# Reading a nanobody interface on a ribosome-associated protein, mutant by mutant

The target is the ribosomal subunit interface protein from *Chlorobium phaeobacteroides*, and the binder is a nanobody of 116 residues, numbered sequentially along the chain.

Target sequence: MIANRNNELNQYAEAIIRDLLDRFSERITRVEIHLSDENSDNKSGIDDKRCLIEVRLVSHQPIVSTHQAATIEQAIDGAAKIMVHTLDSTISRLDKYD

Starting nanobody: QVQLQESGGGLVQAGGSLRLSCAASGNISSKNRMGWYRQAPGKEREFVAGILDEYTLAADSVKGRFTISRDNAKNTVYLQMNSLKPEDTAVYYCAAYDISTGRSYWGQGTQVTVSS

This is the structural model for those sequences.
Amino acid sequence: MIANRNNELNQYAEAIIRDLLDRFSERITRVEIHLSDENSDNKSGIDDKRCLIEVRLVSHQPIVSTHQAATIEQAIDGAAKIMVHTLDSTISRLDKYD
Amino acid sequence: QVQLQESGGGLVQAGGSLRLSCAASGNISSKNRMGWYRQAPGKEREFVAGILDEYTLAADSVKGRFTISRDNAKNTVYLQMNSLKPEDTAVYYCAAYDISTGRSYWGQGTQVTVSS
């Protein structure tokens, strides 16, 4: 939870992430979202918004994804896309051990 | 197919107001995430405001002056722009995110020019 920065931003990001991760909800025990505005002194400073997502799973170590982009929505979308891909792969492997 | 059509741009004096509209059609409803972005000459496109369900977000630079809203019956999202400043001059783009395809869709943009 990103409680210290902006309740409006936190609620908006949580809604987006919940929407994108809904199909994994039976395997997820916790989702944490960290949003930041990375300070950049170089040419890549235009992509200075960062999203980090941590997902905790039933019977598996946590998974983390991160993405930087020019807008906060793009940062959220990028981190979420990586997380979805990683969850698909991870859950597929866990199901092979039942 | 998603189609987005912006309207409501124009020339306005500083301190004035404009209301932008974005009508969505195709396989996307106004309940999907939608938002407004802008790009001034020589600058990168930046986020202005977004809406998903009842949740909204405005960029710090426009917070308190711009309000995003929607009318689900018309599949339309609005940007109410108040207390306009010359630095708000830009092309404003509507965007929508289609969760089923994971793709973002953009309108063609509408020019907003704020004179001092």

Both the structures and the outcomes below are computed from modelled complexes of the two proteins; nothing was measured.

The site is mostly helical. One stretch of the target offers E8, L9, Q11, Y12, A15, I16, D19 and L20, and beside it lie T71, I72, E73 and D77. It therefore combines a greasy, partly aromatic strip with several acidic side chains.

In the starting model, CDR2 covered the strip: L52 sat on target A15 and I16, Y55 on Q11, Y12 and A15, and L57 on E8, L9 and Y12. In CDR1, R33 touched I16 and formed a salt bridge with D77. From CDR3, Y97 and I99 reached L20, and I99 also met D19. The framework added Y37, hydrogen-bonded to E73, F47 against T71 and E73, and K63, paired with E8. Each mutant was compared with the incumbent, the best design up to that point.

## 1. G50D + Y55I + L57F

Predicted binding was reduced with these three CDR2 mutations, and the incumbent stayed. G50 had only brushed target Y12, whereas Y55 and L57 both lay against it. The mutant gave no reliable placement, so its new contacts cannot be read. Replacing the aromatic Y55 with isoleucine probably suited the strip around Y12 less well, but the three changes cannot be separated.

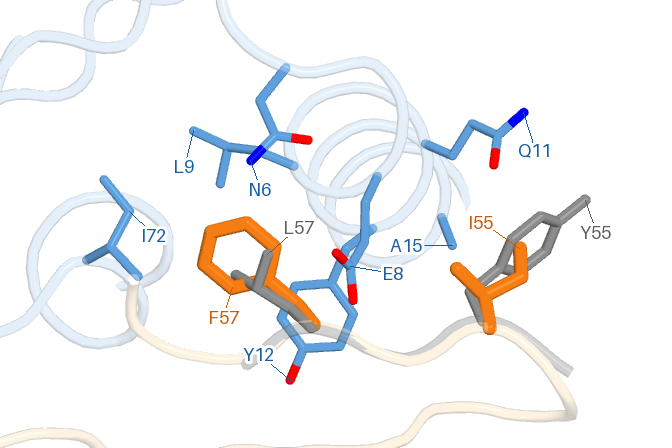
Y55I and L57F laid onto the earlier pose, near target Q11, Y12, A15, E8 and L9; old side chains are gray, new ones orange and target residues blue. These views use one predicted model apiece and draw its polar contacts as dashes; only those that persist from model to model count as bonds in the text.

## 2. R33V + G50W

This mutant ranked lower than the incumbent, which was kept. R33, in CDR1, had paired with target D77 and rested on I16; G50, in CDR2, had made only slight contact with Y12. The model could not place the mutant dependably. Valine has no charge to offer D77, a likely part of the loss, though the bulky tryptophan at 50 may have contributed.

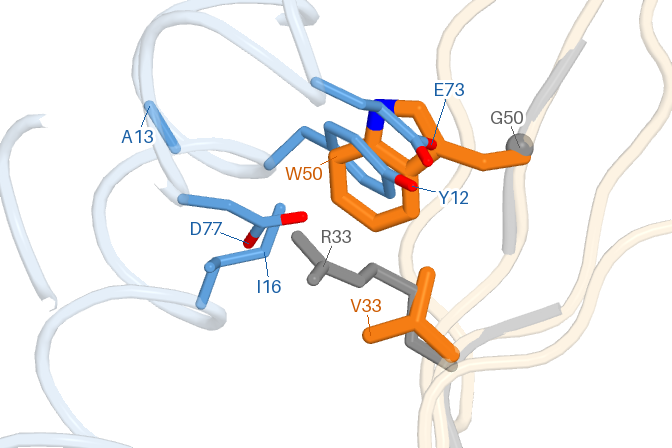
R33V and G50W laid onto the earlier pose, near target Y12, I16, E73 and D77.

## 3. M34L + L57N

The result was a weaker predicted binder, and the incumbent stood. M34, in CDR1, had no lasting contact with the target, while L57, in CDR2, covered E8, L9 and Y12. No trustworthy pose emerged. A plausible reason is that polar asparagine is a poor substitute for leucine beside L9 and Y12.

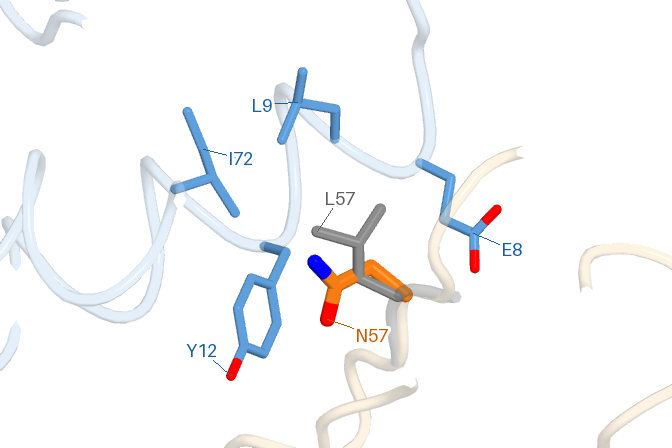
L57N laid onto the earlier pose, near target E8, L9 and Y12.

## 4. R33E + Y55F

Predicted binding was weaker, so neither mutation was carried forward. R33 had supplied the positive partner for target D77, and Y55 had lain on Q11, Y12 and A15. The mutant's position was left uncertain by the model. Glutamate at 33 would bring a negative charge towards D77, which probably hurt; the phenylalanine's share is unknown.

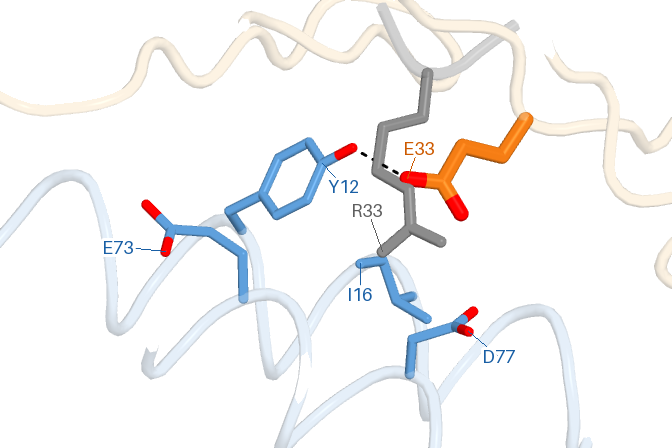
R33E near target I16, E73 and D77.

## 5. L52Y + Y97R + I99Q

Here came a large predicted gain, and this mutant became the incumbent. In CDR2, Y52 kept the contacts of L52 with target A15 and I16, and added packing and a hydrogen bond to D19. In CDR3, Y97 had touched L20; R97 instead lay against D77 and formed a salt bridge with it. Q99 stayed on L20 but gave up I99's contact with D19. Y37 lost its hydrogen bond to E73. The new polar and charged partners for D19 and D77 probably outweighed that loss, though the three mutations were not tested apart.

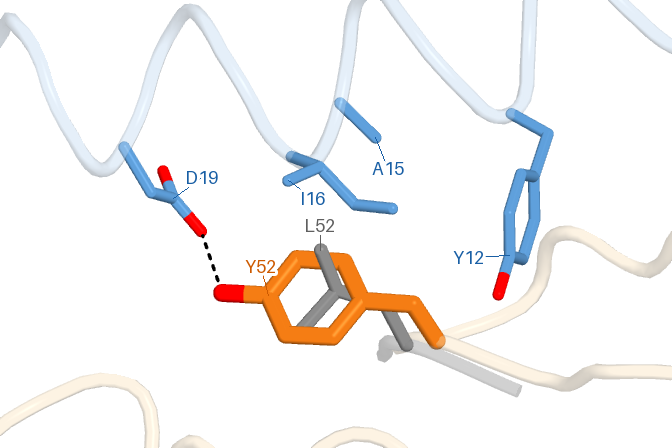
L52Y near target A15, I16 and D19.

## 6. R33D + T56S + L57V

This mutant was expected to be a much weaker binder, and the incumbent remained. By now R33 was paired with both E73 and D77 of the target. In CDR2, L57 covered L9 and Y12, while T56 only grazed E8 and Y12. No dependable pose was obtained. Aspartate at 33 would set an acid against two acids, the likeliest source of trouble, although the smaller valine at 57 could also have cost something.

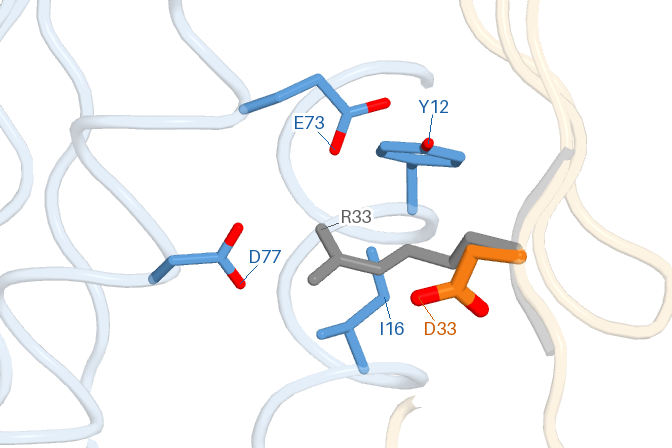
R33D laid onto the earlier pose, near target I16, E73 and D77.

## 7. R33Y + Y55T + R97H

A large predicted loss followed, and the incumbent was retained. The mutations removed both arginines that had paired with target D77, R33 from CDR1 and R97 from CDR3, along with the aromatic ring of Y55 over Q11, Y12 and A15. The modelled placement was not reliable. Tyrosine is uncharged and histidine is only partly charged at neutral pH, so weaker pairing with the acids is a reasonable inference.

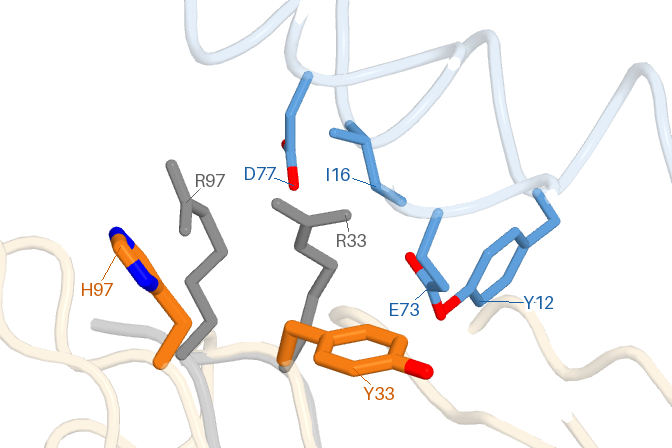
R33Y and R97H laid onto the earlier pose, near target I16, E73 and D77.

## 8. R33D + T56M + R97E

Predicted binding fell sharply again, leaving the incumbent in place. T56 had made only marginal contact with target E8 and Y12, but R33 and R97 were the positive partners of E73 and D77. The model found no position it could support. Reversing both charges would be expected to replace attraction with repulsion; the effect of methionine at 56 remains unknown.

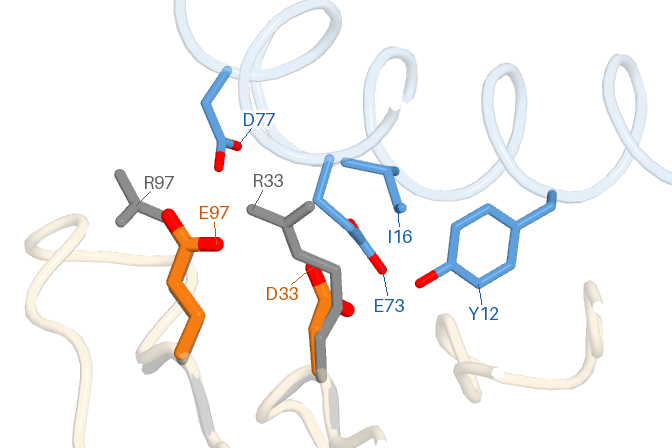
R33D and R97E laid onto the earlier pose, near target E73 and D77.

## 9. G50L + T101R

This mutant ranked lower, and the incumbent was kept, even though the pose was readable and contacts increased. L50, in CDR2, packed against target Y12 and E73, which G50 had scarcely met. Y52 gained Y12 and L57 gained E8, while F47 lost E73. R101, in CDR3, found no steady partner, just like T101 before it. The contacts do not account for the result.

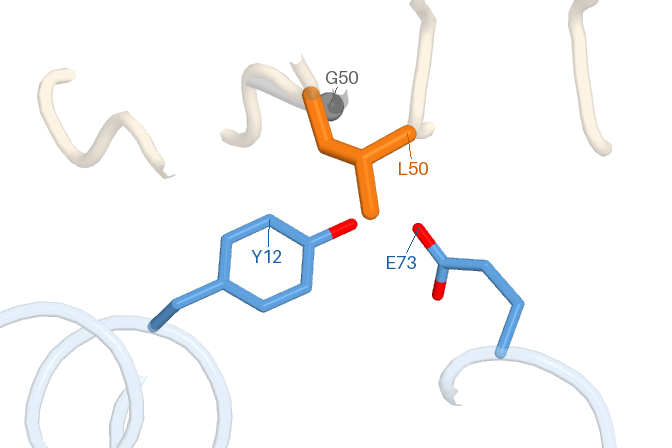
G50L near target Y12 and E73.

## 10. N32M + D53R

Predicted binding was improved, and both mutations were carried forward. D53, in CDR2, had no steady target contact; R53 formed a salt bridge with target D19. M32, in CDR1, touched the target no more than N32 had. Elsewhere, Y52 gained Y12, L57 gained E8, and the backbone of A58 hydrogen-bonded to E8, while Q99 lost its packing on L20. Exchanging an acid for a base near D19 is the likely benefit, although M32 cannot be excluded.

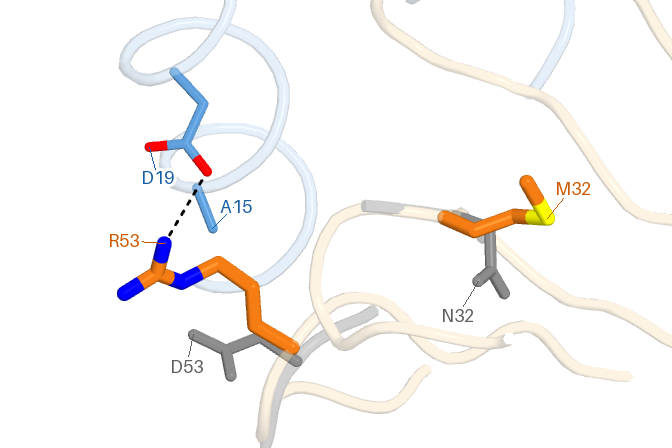
D53R and N32M near target A15 and D19.

## 11. A58Y + G102D

This pair gave a predicted loss, and the incumbent stayed. In CDR2, the hydrogen bond from the backbone of A58 to target E8 disappeared, and Y58 did little more than graze that residue. In CDR3, D102 gained a salt bridge with target K81, where G102 had made no contact. The new charge pair evidently did not compensate in the prediction; the lost bond to E8 may be part of the reason.

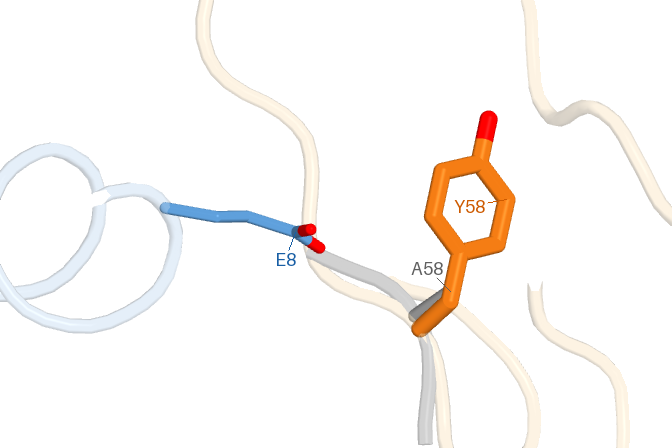
A58Y near target E8.

## 12. Y52H + R97I + Q99F

The mutant ranked far lower than the incumbent, which held its place. H52 kept the hydrogen bond to target D19 but lost Y52's packing on Y12. F99 gained broad contact with I16, L20, D77, A80 and K81, where Q99 had met I16 and L20 only lightly. K31 also gained a salt bridge with D22. Against these gains, I97 gave up R97's salt bridge with D77 and was left with a slight touch, and the backbone bond from A58 to E8 vanished. Losing the charge at 97 is the most plausible cost, but it was not isolated.

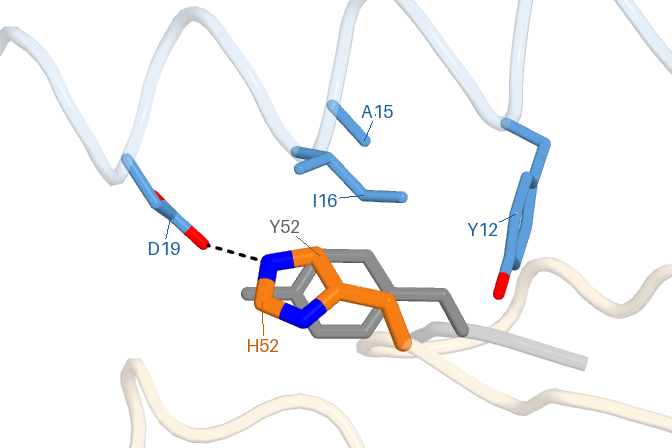
Y52H near target Y12, A15, I16 and D19.

## 13. Q99Y + G102N

Predicted binding was stronger, and this mutant became the new incumbent. In CDR3, Y99 packed on target I16, L20 and D77 and hydrogen-bonded to D77, a clear advance on Q99's light contact. N102, like G102, made no steady contact. Y37 regained its hydrogen bond to E73 and R33 packed on E73, while R33 lost I16 and Y52 lost Y12. A side chain both aromatic and polar appears to suit this mixed patch.

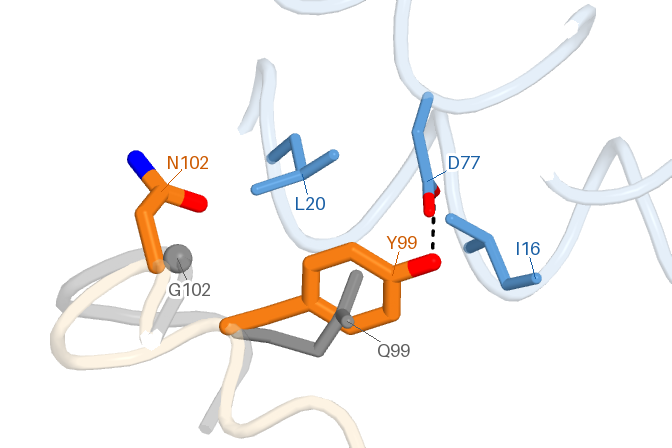
Q99Y and G102N near target I16, L20 and D77.

## 14. R97Y + S100Y

The outcome was a predicted loss, and R97 and S100 were retained. Y97 still packed on target D77 but no longer had a salt bridge with it. Y100 gained packing on L20, N102 gained K81, and Y37 lost T71. Extra aromatic contact in CDR3 apparently did not make up for the missing positive charge.

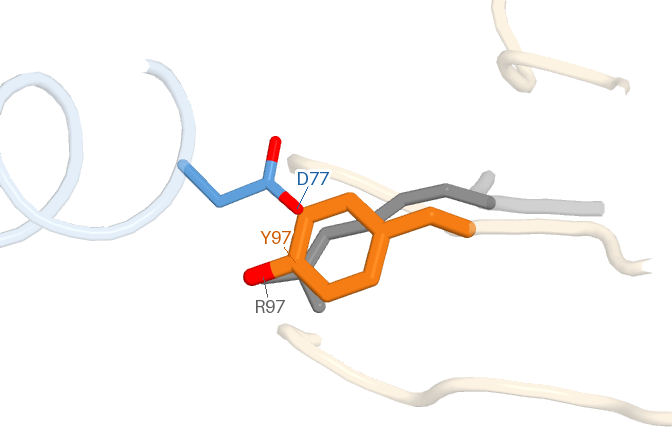
R97Y near target D77.

## 15. G50E + I51L

Predicted binding was much weaker, and the incumbent was unchanged. In CDR2, E50 packed on target Y12 and hydrogen-bonded to it, but its negative charge came close to E73. L51 brushed Y12 much as I51 had. R33 regained I16 yet lost its packing on Y12 and E73, and Y37 lost T71. Repulsion between the two acids is a likely contributor.

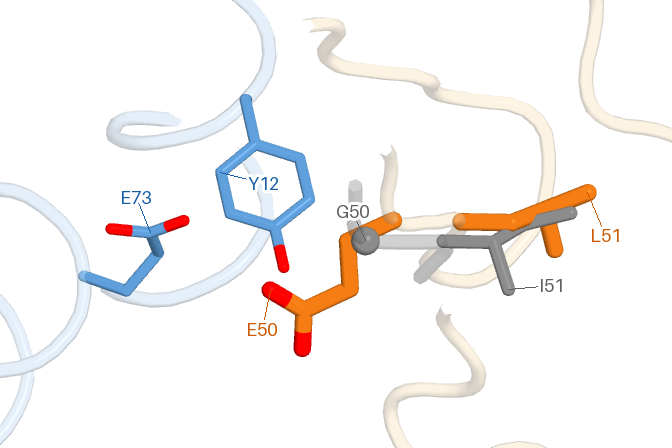
G50E and I51L near target Y12 and E73.

## 16. G50R + L57G + Y99F

This combination brought a large predicted loss, so the incumbent continued. L57 had covered target L9 and Y12, and Y99 had both packed on and hydrogen-bonded to D77. The mutant could not be positioned with confidence. Glycine has no side chain to cover the greasy strip and phenylalanine has no hydroxyl, so either could have contributed, as could arginine at 50.

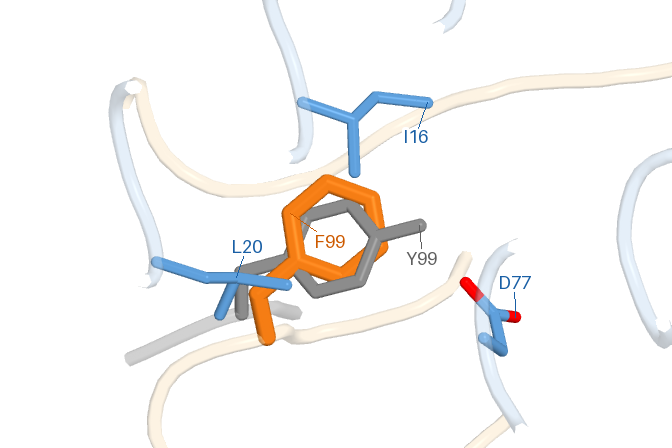
Y99F laid onto the earlier pose, near target I16, L20 and D77.

## 17. L57E + R97G

The mutant was expected to bind far more weakly, and both original residues stayed. L57 had rested on target L9 and Y12, with R97 paired to D77. Again the pose was too uncertain to interpret. One mutation puts a charge where a greasy side chain had been and the other removes a useful charge; the data do not apportion the loss.

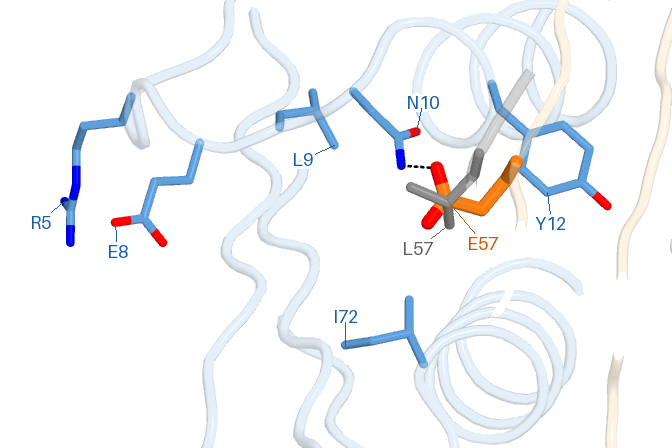
L57E near target E8, L9 and Y12.

## 18. R53P + Y55R + Y99R

Predicted binding dropped steeply, and the incumbent survived. The changes replaced R53, the partner of target D19; Y55, which covered Q11, Y12 and A15; and Y99, which met I16, L20 and D77. No dependable arrangement was found. Arginine lacks tyrosine's aromatic ring, which probably matters on these partly greasy surfaces.

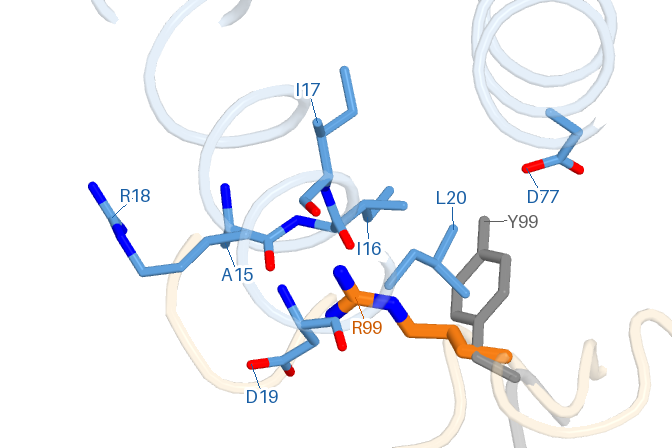
Y99R laid onto the earlier pose, near target I16, L20 and D77.

## 19. Y55F + R97G

Predicted binding was again far weaker, and the incumbent was not replaced. F55 kept all of Y55's packing on target Q11, Y12 and A15. G97, by contrast, had no steady contact, so R97's salt bridge with D77 was gone. Y37 also lost its hydrogen bond to E73. The contacts point towards the missing arginine, though the tyrosine hydroxyl may matter too.

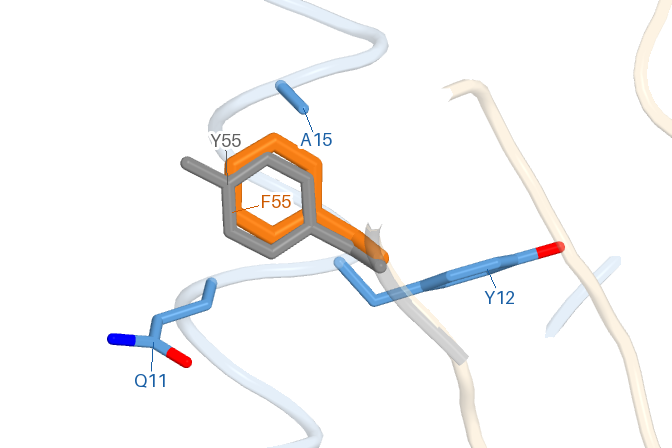
Y55F near target Q11, Y12 and A15.

## The final design

The best-ranked design was the mutant from section 13, which carries N32M, L52Y, D53R, Y97R, I99Y and G102N relative to the start. Its predicted binding is far stronger than that of the starting nanobody, and its modelled interface is confident.

Final nanobody: QVQLQESGGGLVQAGGSLRLSCAASGNISSKMRMGWYRQAPGKEREFVAGIYREYTLAADSVKGRFTISRDNAKNTVYLQMNSLKPEDTAVYYCAARDYSTNRSYWGQGTQVTVSS

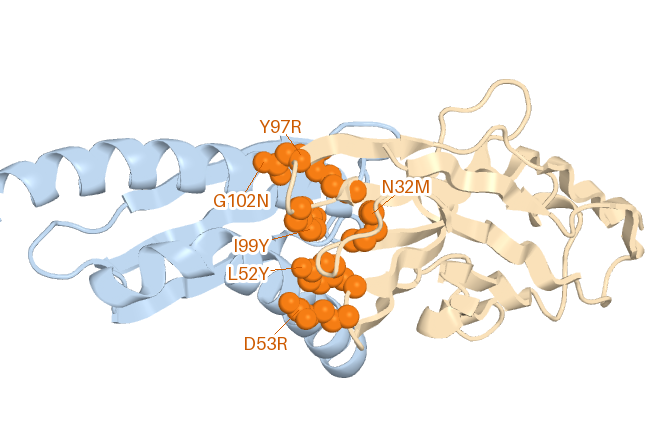
The whole final complex, with the target pale blue, the binder pale orange and the side chains that differ from the start shown as orange spheres.

## What this target wants from a binder

The predictions favor positive charge facing the target's acids. R33 pairs with E73 and D77, R97 with D77, and R53 with D19. Every mutant that replaced one of these arginines ranked lower, whether the newcomer was neutral or acidic, though always alongside another mutation.

They also favor side chains that cover the greasy strip. Y55 lies over Q11, Y12 and A15, and L57 over L9 and Y12; no replacement tried at either position came with a gain. Tyrosine served well at 52 and 99, where it combines packing with hydrogen bonds to D19 and D77 respectively. Phenylalanine at 99 appeared only in mutants that ranked far lower, but never alone.

Glycine is the safest choice at 50, since aspartate, tryptophan, leucine, glutamate and arginine all accompanied losses. Acidic side chains near E73 and D77 are best avoided. More contact is not enough by itself: several mutants gained packing, or even a salt bridge with K81, and still ranked lower.

Because every mutant combined at least two mutations, these lessons describe consistent patterns rather than isolated effects, and whether the final design binds at all remains to be tested.